Biochemist: How does a binder grip a surface where small hydrophobic side chains and exposed backbone lie among charged and polar groups? That is the problem at this site on HicA, the toxin of a bacterial toxin-antitoxin pair. Our binder is a nanobody, numbered sequentially along its chain.

The target is: MVSTKHKKIYDKIFKDPITPIDWPKIESMLVALGAEVEETKGSGVSFFLNNVQANFHRPHPGNEAKRYVVKKLREFLTAAQVRFDSDDGGN

The starting nanobody is: QVQLVESGGGLVQAGGSLRLSCAASGISVEDSVMAWYRQDPGKQRALVARINVFGQTYYDDSVKGRFTISRDNAKNTVHLQMNSLKPEDTAVYYCNAHDHDTLERYWGQGTQVTVSS

In silico complex, binder last:
Amino acid sequence: MVSTKHKKIYDKIFKDPITPIDWPKIESMLVALGAEVEETKGSGVSFFLNNVQANFHRPHPGNEAKRYVVKKLREFLTAAQVRFDSDDGGN
Amino acid sequence: QVQLVESGGGLVQAGGSLRLSCAASGISVEDSVMAWYRQDPGKQRALVARINVFGQTYYDDSVKGRFTISRDNAKNTVHLQMNSLKPEDTAVYYCNAHDHDTLERYWGQGTQVTVSS
């Protein structure tokens, strides 16, 4: 189920201890949440979600987001007020 | 093969209402992030309303409380209910689909909304 795989990635971002997460799966989840994506020069990428912006570099070499990136993702999702556990009135 | 076709635009007096529709083919509205954007002459398209794959909605502050985005999964259609229209809502409105697996974005051809004072 589409929502189940993205919810797992979201939960992984917020779970301690932090483990590396596959960057393409993170990007897919951000888009599923409604993030707009803007490619910047080099490996740069910007996400815009709910009037919040965050700038990242796609992992190189490899494809895993590591501890620093996962912490930045927590901050971004928190600032954008993205949660999966909203009640009927919140959507 | 993907097509998005907007309808429901037109001329309306300030304070009036319009309902925009976006009929999708070749892509599932239920499994996509669906959005309405507006474009003013000489400007980039700006997000008006979005409904993500989880059913969560987001609205630009200028339309919050006046516009409502919704999906009809059975008809593979997205709507924008536009109430309490103002002259500044005048723009071309575009339906957008964003596929979260392929990351591809698809656009309709747009529908003109004109609000007279």

Structural biologist: Every structure and outcome here is a computed prediction, untested by experiment.

Biochemist: In the binder's CDR3 loop, Asp101 forms a salt bridge with target Lys5, and Leu103 rests against target Glu27 and Val31. How would you categorise the predicted effect of D101G+L103Y: affinity-enhancing, reducing or neutral?

Structural biologist: Strongly affinity-reducing, by prediction, with no reliable pose. Losing the charge pair or crowding the target helix with tyrosine could each be responsible. The starting sequence remains our working design.

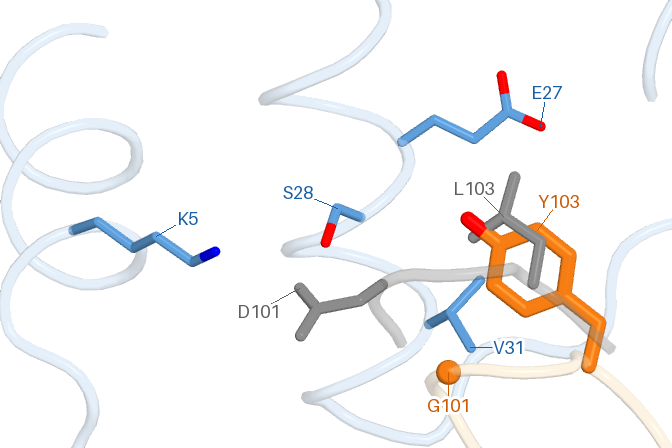
D101G+L103Y beside target Lys5, Glu27 and Val31, with old side chains gray, new ones orange and target residues blue. In every panel, a dashed line is a polar contact in that particular model; some don't hold up in repeat predictions, and the text doesn't count them.

Biochemist: Val33 in CDR1 lies against target Ala32 and Gly34, while Arg105 in CDR3 grazes target Glu36. Does V33S+R105W cost us anything?

Structural biologist: Yes, much of the predicted binding, and the placement becomes uncertain. Serine may cover that small patch poorly, though the bulky tryptophan could also interfere.

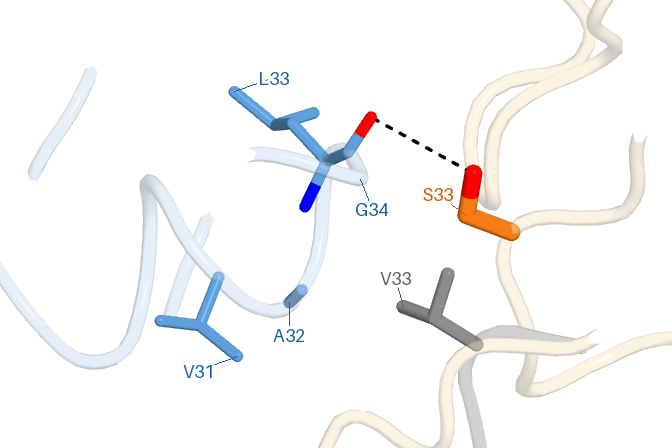
V33S near target Ala32 and Gly34.

Biochemist: In CDR2, Arg50 contacts target Gly34 and hydrogen-bonds to target Asn50; Thr57 has no lasting contact. Is weaker binding predicted for R50Y+T57S?

Structural biologist: Yes, weaker binding is predicted. Tyrosine keeps arginine's interactions and Ser57 stays off the target, so the contacts don't explain the decline.

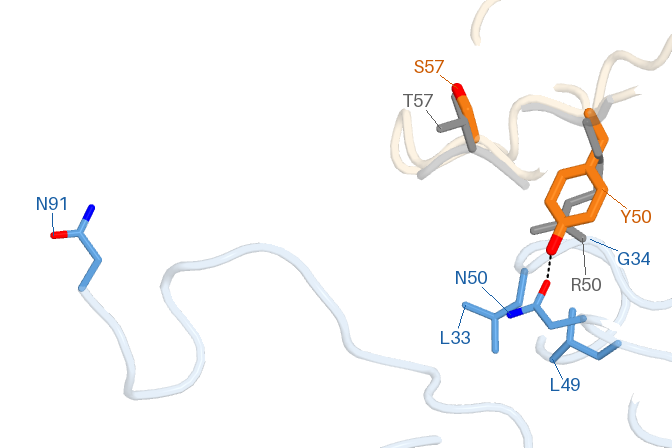
R50Y+T57S with target Gly34 and Asn50.

Biochemist: Binder Asn52 touches target Leu33 and hydrogen-bonds to its backbone. Changing it along with that arginine gives R50K+N52S. Does that help, hurt or do neither?

Structural biologist: It hurts badly in the prediction. Lys50 bonds to target Gly34's backbone and pairs with Glu36, and binder Tyr58 reaches target Leu49 and Leu33's backbone. But Ser52 only touches Leu33, and the bonds to target Asn50 and from binder Gln56 to target Arg83 disappear. The new interactions apparently don't compensate.

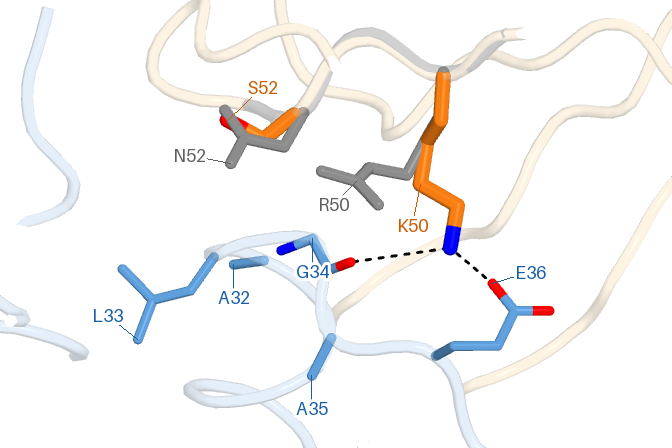
R50K+N52S near target Leu33, Gly34 and Glu36, with the old binder laid onto the new pose.

Biochemist: Beside the uninvolved Thr57, binder Tyr58 leans on Asn50 in a target loop. Which category does T57L+Y58F fall into?

Structural biologist: Affinity-enhancing, as modelled, and it becomes the working design. Phe58 lies against both Asn50 and Asn51 of the target, while Leu57 makes no steady contact. The ring may sit better on that loop, but neither change can be credited alone.

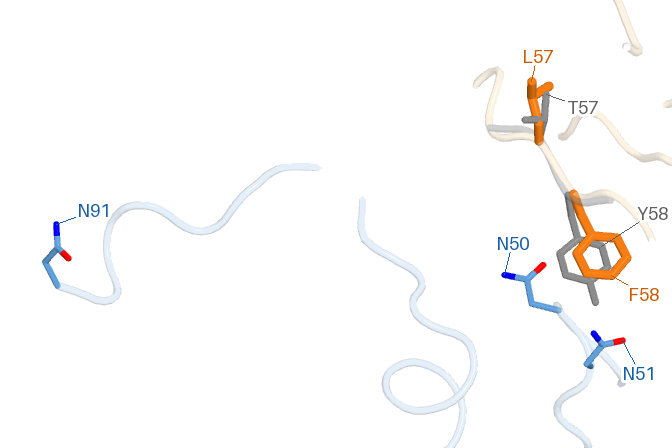
T57L+Y58F beside target Asn50 and Asn51.

Biochemist: Phe54 in CDR2 nestles among target Ser3, His6, Ala32, Leu33 and Phe84, and binder Asp101 pairs with target Lys5. Is there a cost to F54H+D101E?

Structural biologist: Yes, a large predicted loss, with no dependable pose. Histidine is probably too polar for that largely hydrophobic niche, and the longer glutamate may misplace its charge.

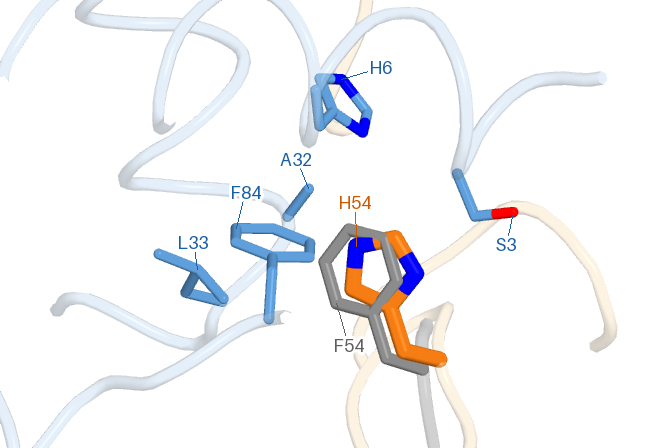
F54H among target His6, Leu33 and Phe84.

Biochemist: Binder Phe58 covers target Asn50 and Asn51, whereas Asp99 in CDR3 just brushes target Val31. Should we expect F58G+D99E to bind less well?

Structural biologist: Yes, far weaker binding is expected. Gly58 loses hold of the loop and Glu99 remains marginal. Removing the ring is the visible explanation, though glutamate may contribute.

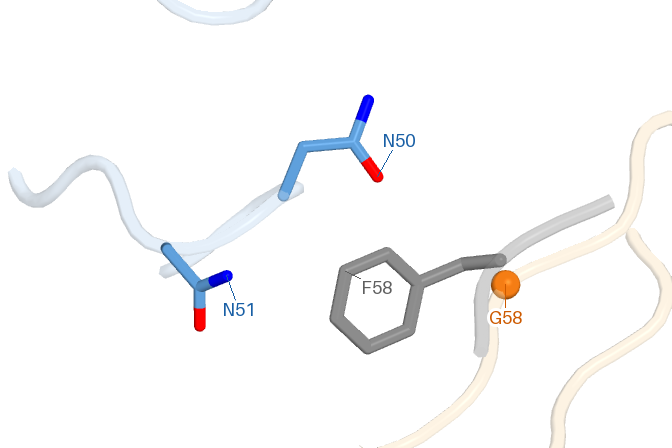
F58G beside target Asn50 and Asn51.

Biochemist: Ser32 in CDR1 has no steady target contact, and binder Arg105 only skims target Glu36. How do you rate S32T+R105Q?

Structural biologist: It helps predicted binding, and this mutant is now the working design. Neither Thr32 nor Gln105 holds the target, but Leu47 in the binder's framework now meets target Glu36. A small shift in seating is possible; which change matters is unresolved.

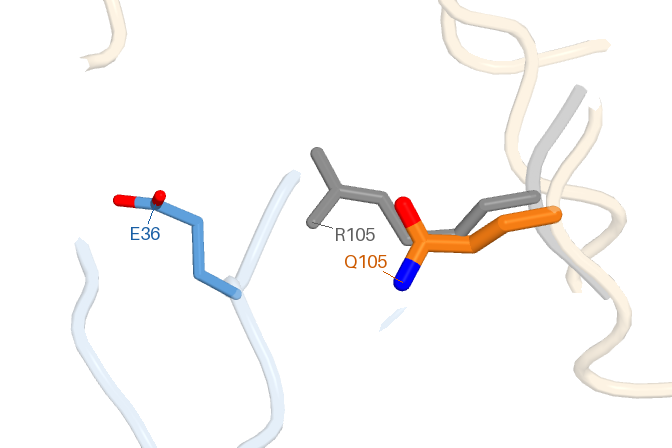
R105Q near target Glu36.

Biochemist: Binder Asn52 bonds to target Leu33's backbone, while Gly55, also in CDR2, has no regular partner. How would you classify N52G+G55S?

Structural biologist: Sharply affinity-reducing in the prediction, and no trustworthy complex emerges. Glycine cannot supply asparagine's side-chain hydrogen bond, and serine at 55 may disfavor a turn that glycine permits.

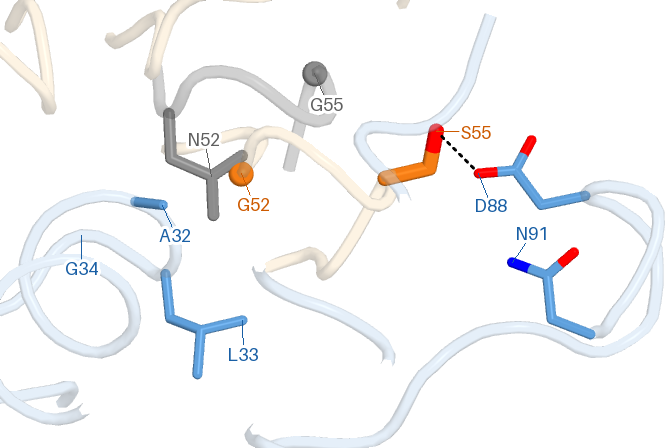
N52G+G55S near target Ala32, Leu33 and Gly34.

Biochemist: Back in CDR3, Asp99 grazes target Val31, and Leu103 contacts target Glu27 and Val31. Do we lose anything with D99E+L103F?

Structural biologist: Yes, computed binding falls steeply. Phe103 adds contact with target Ser28, to which binder Asp101 gains a hydrogen bond, but binder Leu47 leaves target Glu36. Glu99 stays peripheral. The larger ring may shift the binder, although both mutants carrying D99E fare poorly.

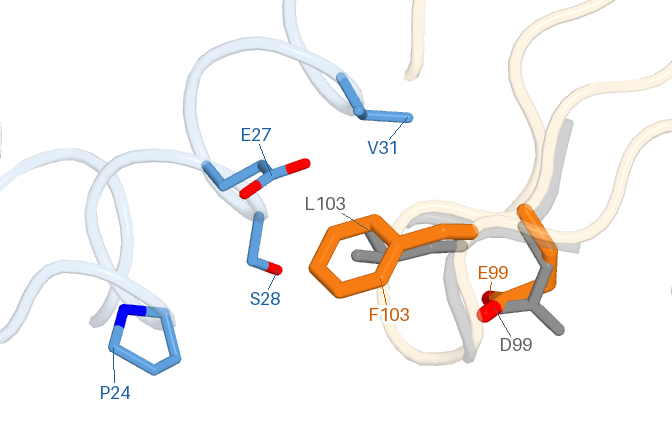
D99E+L103F beside target Glu27, Ser28 and Val31.

Biochemist: Glu30 in CDR1 makes no lasting contact, and binder Phe58 sits on target Asn50 and Asn51. Would weaker binding be predicted for E30R+F58Y?

Structural biologist: No, comparable binding is predicted, and the working design stays. Arg30 finds no partner, while Tyr58 keeps the ring contacts and hydrogen-bonds to target Asn51. That bond may merely repay the cost of taking the hydroxyl out of water.

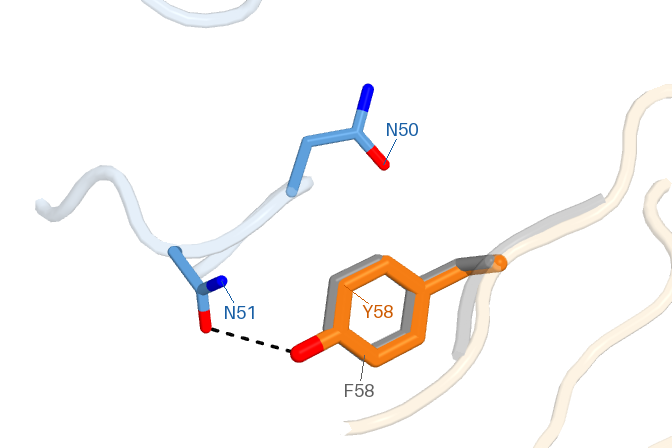
F58Y with target Asn50 and Asn51.

Biochemist: Binder Val33 fits against target Ala32 and Gly34, and binder Gly55 has no steady contact. What is your rating of V33F+G55N?

Structural biologist: It hurts greatly, according to the model, which cannot settle on a pose. Phenylalanine may be too large so near the target's backbone, or replacing glycine may distort CDR2.

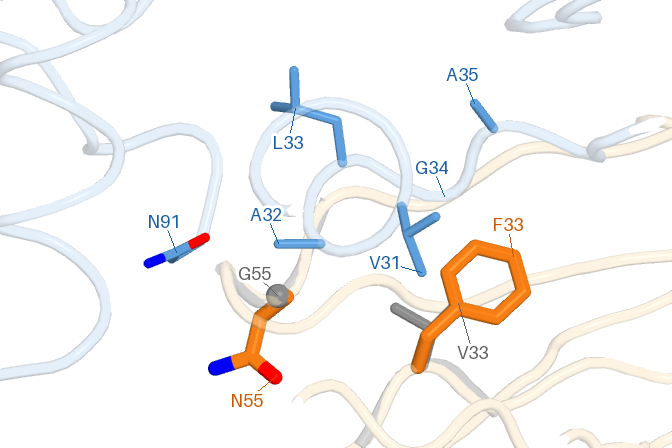
V33F+G55N laid onto the earlier design's pose, near target Ala32 and Gly34.

Biochemist: His98 in CDR3 touches target Val31. Changing it with that same glycine gives G55R+H98N. Enhancing, reducing or neutral?

Structural biologist: Predicted to be strongly affinity-reducing. Asn98 still touches Val31 and Arg55 engages nothing consistently, so the contacts offer little explanation. Loop shape or the loss of histidine's broader face might matter.

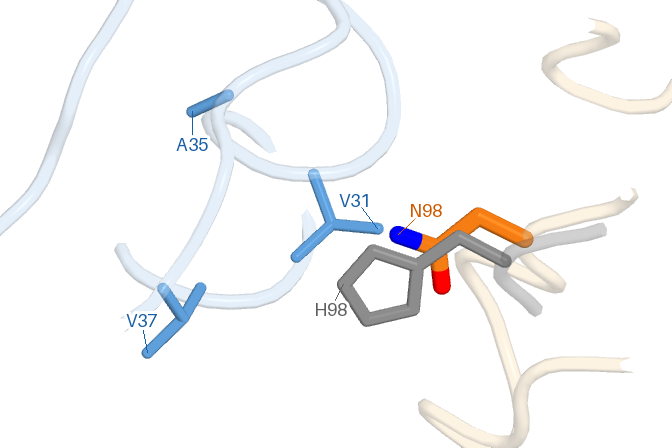
H98N near target Val31, Ala35 and Val37.

Biochemist: Binder Arg50 meets target Gly34 and Asn50, and binder Asp101 bridges to target Lys5. Does R50D+D101E carry a penalty?

Structural biologist: Yes, a heavy one in predicted binding, with no credible placement. Aspartate shortens the reach and puts negative charge near target Glu36, which could repel it. The effect of D101E cannot be separated out.

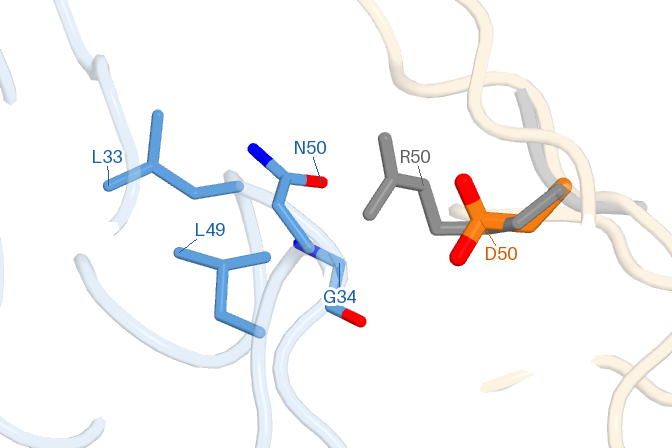
R50D laid onto the earlier design's pose, beside target Gly34 and Asn50.

Biochemist: Binder Phe58 rests on target Asn50 and Asn51, and binder Leu103 on target Glu27 and Val31. Is F58Y+L103I expected to bind less well?

Structural biologist: Yes, weaker binding is expected. Tyr58 again bonds to Asn51, and Ile103 keeps leucine's partners. Since tyrosine is tolerated alongside E30R, suspicion falls on isoleucine, whose branch nearer the backbone may fit the helix less comfortably.

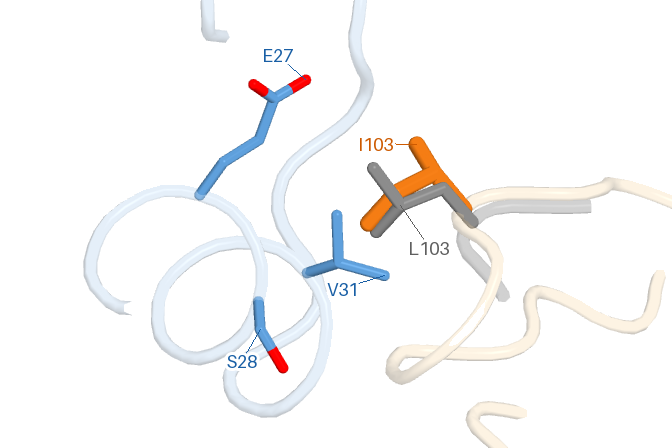
L103I against target Glu27, Ser28 and Val31.

Biochemist: In the working design, Gln56 only brushes target Leu33 and Arg83, while Phe58 covers the target's asparagine pair. Does Q56Y+F58L help or hurt, or is it neutral?

Structural biologist: It hurts modelled binding severely. Tyr56 settles against target Arg83, binder Arg50 bonds to target Gly34's backbone, and binder His98 reaches target Val37. However, Leu58 loses the asparagines and binder Leu47 loses target Glu36. Leucine seems a poor substitute for a flat ring over those amides, though Tyr56 may share the blame.

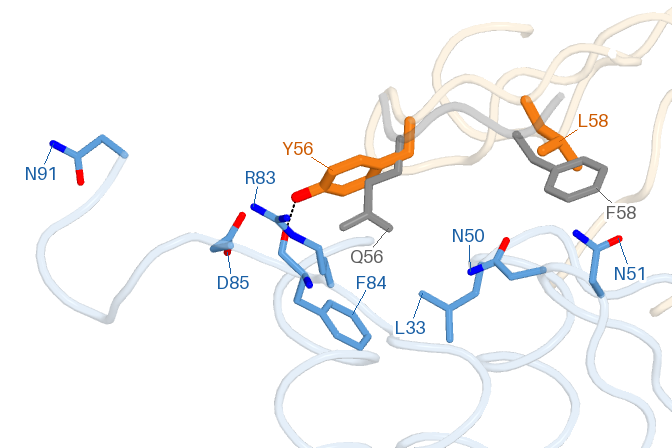
Q56Y+F58L with target Asn50, Asn51 and Arg83.

Biochemist: Binder Val53 touches target Ala32, their backbones hydrogen-bonded, and binder Phe54 fills the niche by target His6, Leu33 and Phe84. Where do you place V53Y+F54W?

Structural biologist: As greatly affinity-reducing, in the prediction. Tyr53 keeps the backbone bond and reaches target Ser3 and His6, while Trp54 exchanges target Ser3 for Val2. Binder Arg50 also bonds to target Gly34's backbone. No obvious loss of contact explains it; perhaps the larger rings fit with strain.

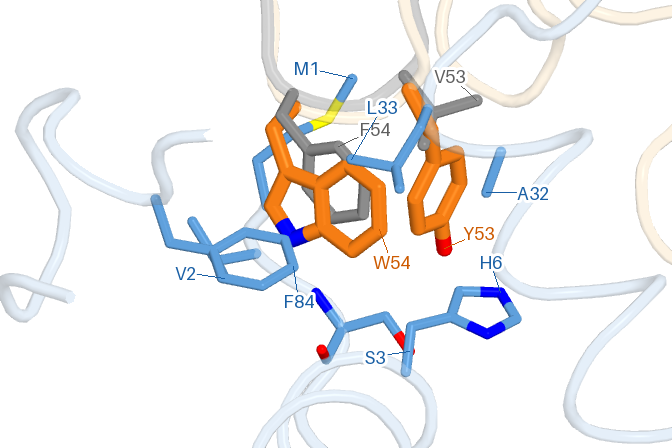
V53Y+F54W among target Val2, Ser3, His6, Ala32 and Phe84.

Biochemist: With binder Asn52 on target Leu33's backbone and Phe54 in that same niche, does N52D+F54N cost us predicted binding?

Structural biologist: Yes, the predicted loss is large, and the pose is unresolved. Aspartate lacks asparagine's hydrogen-bond donor, and a small amide at 54 would leave hydrophobic surface uncovered. Either might suffice.

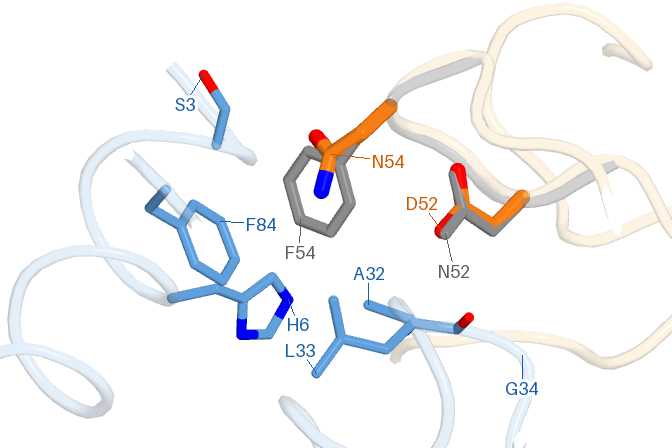
N52D+F54N laid onto the earlier design's pose, near target His6, Leu33 and Phe84.

Biochemist: Binder Asn52 holds target Leu33, and binder Phe58 lies over target Asn50 and Asn51. Would poorer binding be expected from N52I+F58L?

Structural biologist: Yes, much poorer binding is predicted, without a convincing pose. Isoleucine's side chain cannot hydrogen-bond and leucine lacks the aromatic face, so both anchors plausibly suffer.

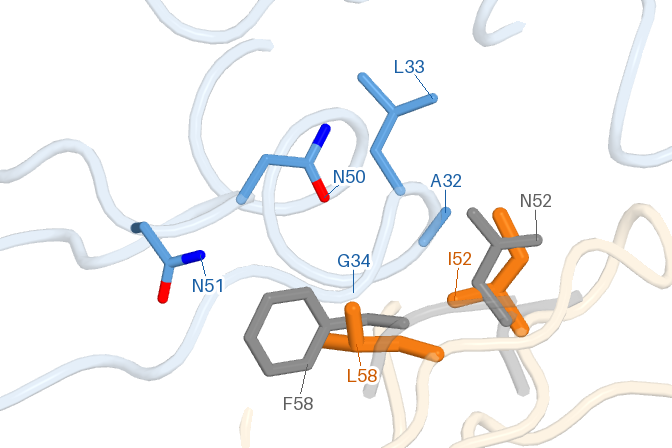
N52I+F58L near target Leu33, Asn50 and Asn51.

Biochemist: Which design comes out best overall?

Structural biologist: The one carrying S32T+T57L+Y58F+R105Q. It is predicted to bind far better than the start, and its interface is modelled with confidence.

Its sequence is: QVQLVESGGGLVQAGGSLRLSCAASGISVEDTVMAWYRQDPGKQRALVARINVFGQLFYDDSVKGRFTISRDNAKNTVHLQMNSLKPEDTAVYYCNAHDHDTLEQYWGQGTQVTVSS

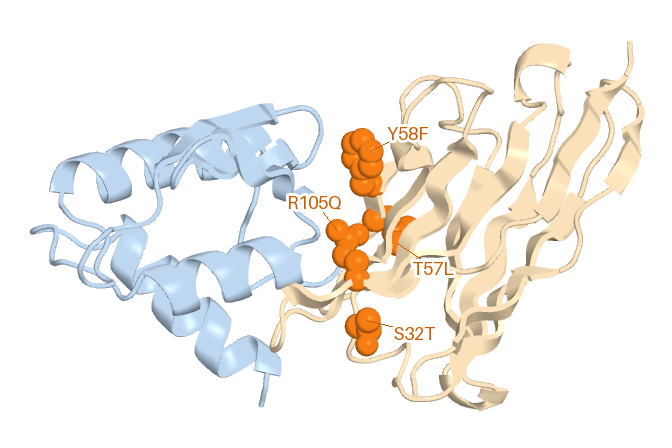
The whole final complex, with the target pale blue, the binder pale orange and side chains that differ from the start as orange spheres.

Biochemist: So what does this target want from a binder?

Structural biologist: The predictions favor a close fit around target Ala32, Leu33 and Gly34, where a helix ends. The binder supplies compact hydrophobic side chains at Val33 and Val53, a backbone bond from Val53, a hydrogen-bonding amide at Asn52, and a nonpolar ring at Phe54. Long Arg50 and an aromatic residue at 58, phenylalanine or tyrosine, engage the target's asparagine loop.

In CDR3, His98, His100 and Leu103 cover target Val31, His100 hydrogen-bonds to target His6 and Ser28, and Asp101 pairs with target Lys5. Framework Tyr37 and Leu47 meet target Glu36. Binder positions 37, 47 and 100 are never varied, and paired changes leave the other individual preferences as inferences.

The predictions disfavor mutants that add bulk at binder positions 33, 53, 54 or 103, make 54 polar, remove the ring at 58, or replace Arg50, Asn52, Gly55 or Asp101. Extra contacts alone are a poor guide: the favored designs keep the central fit and adjust its edges.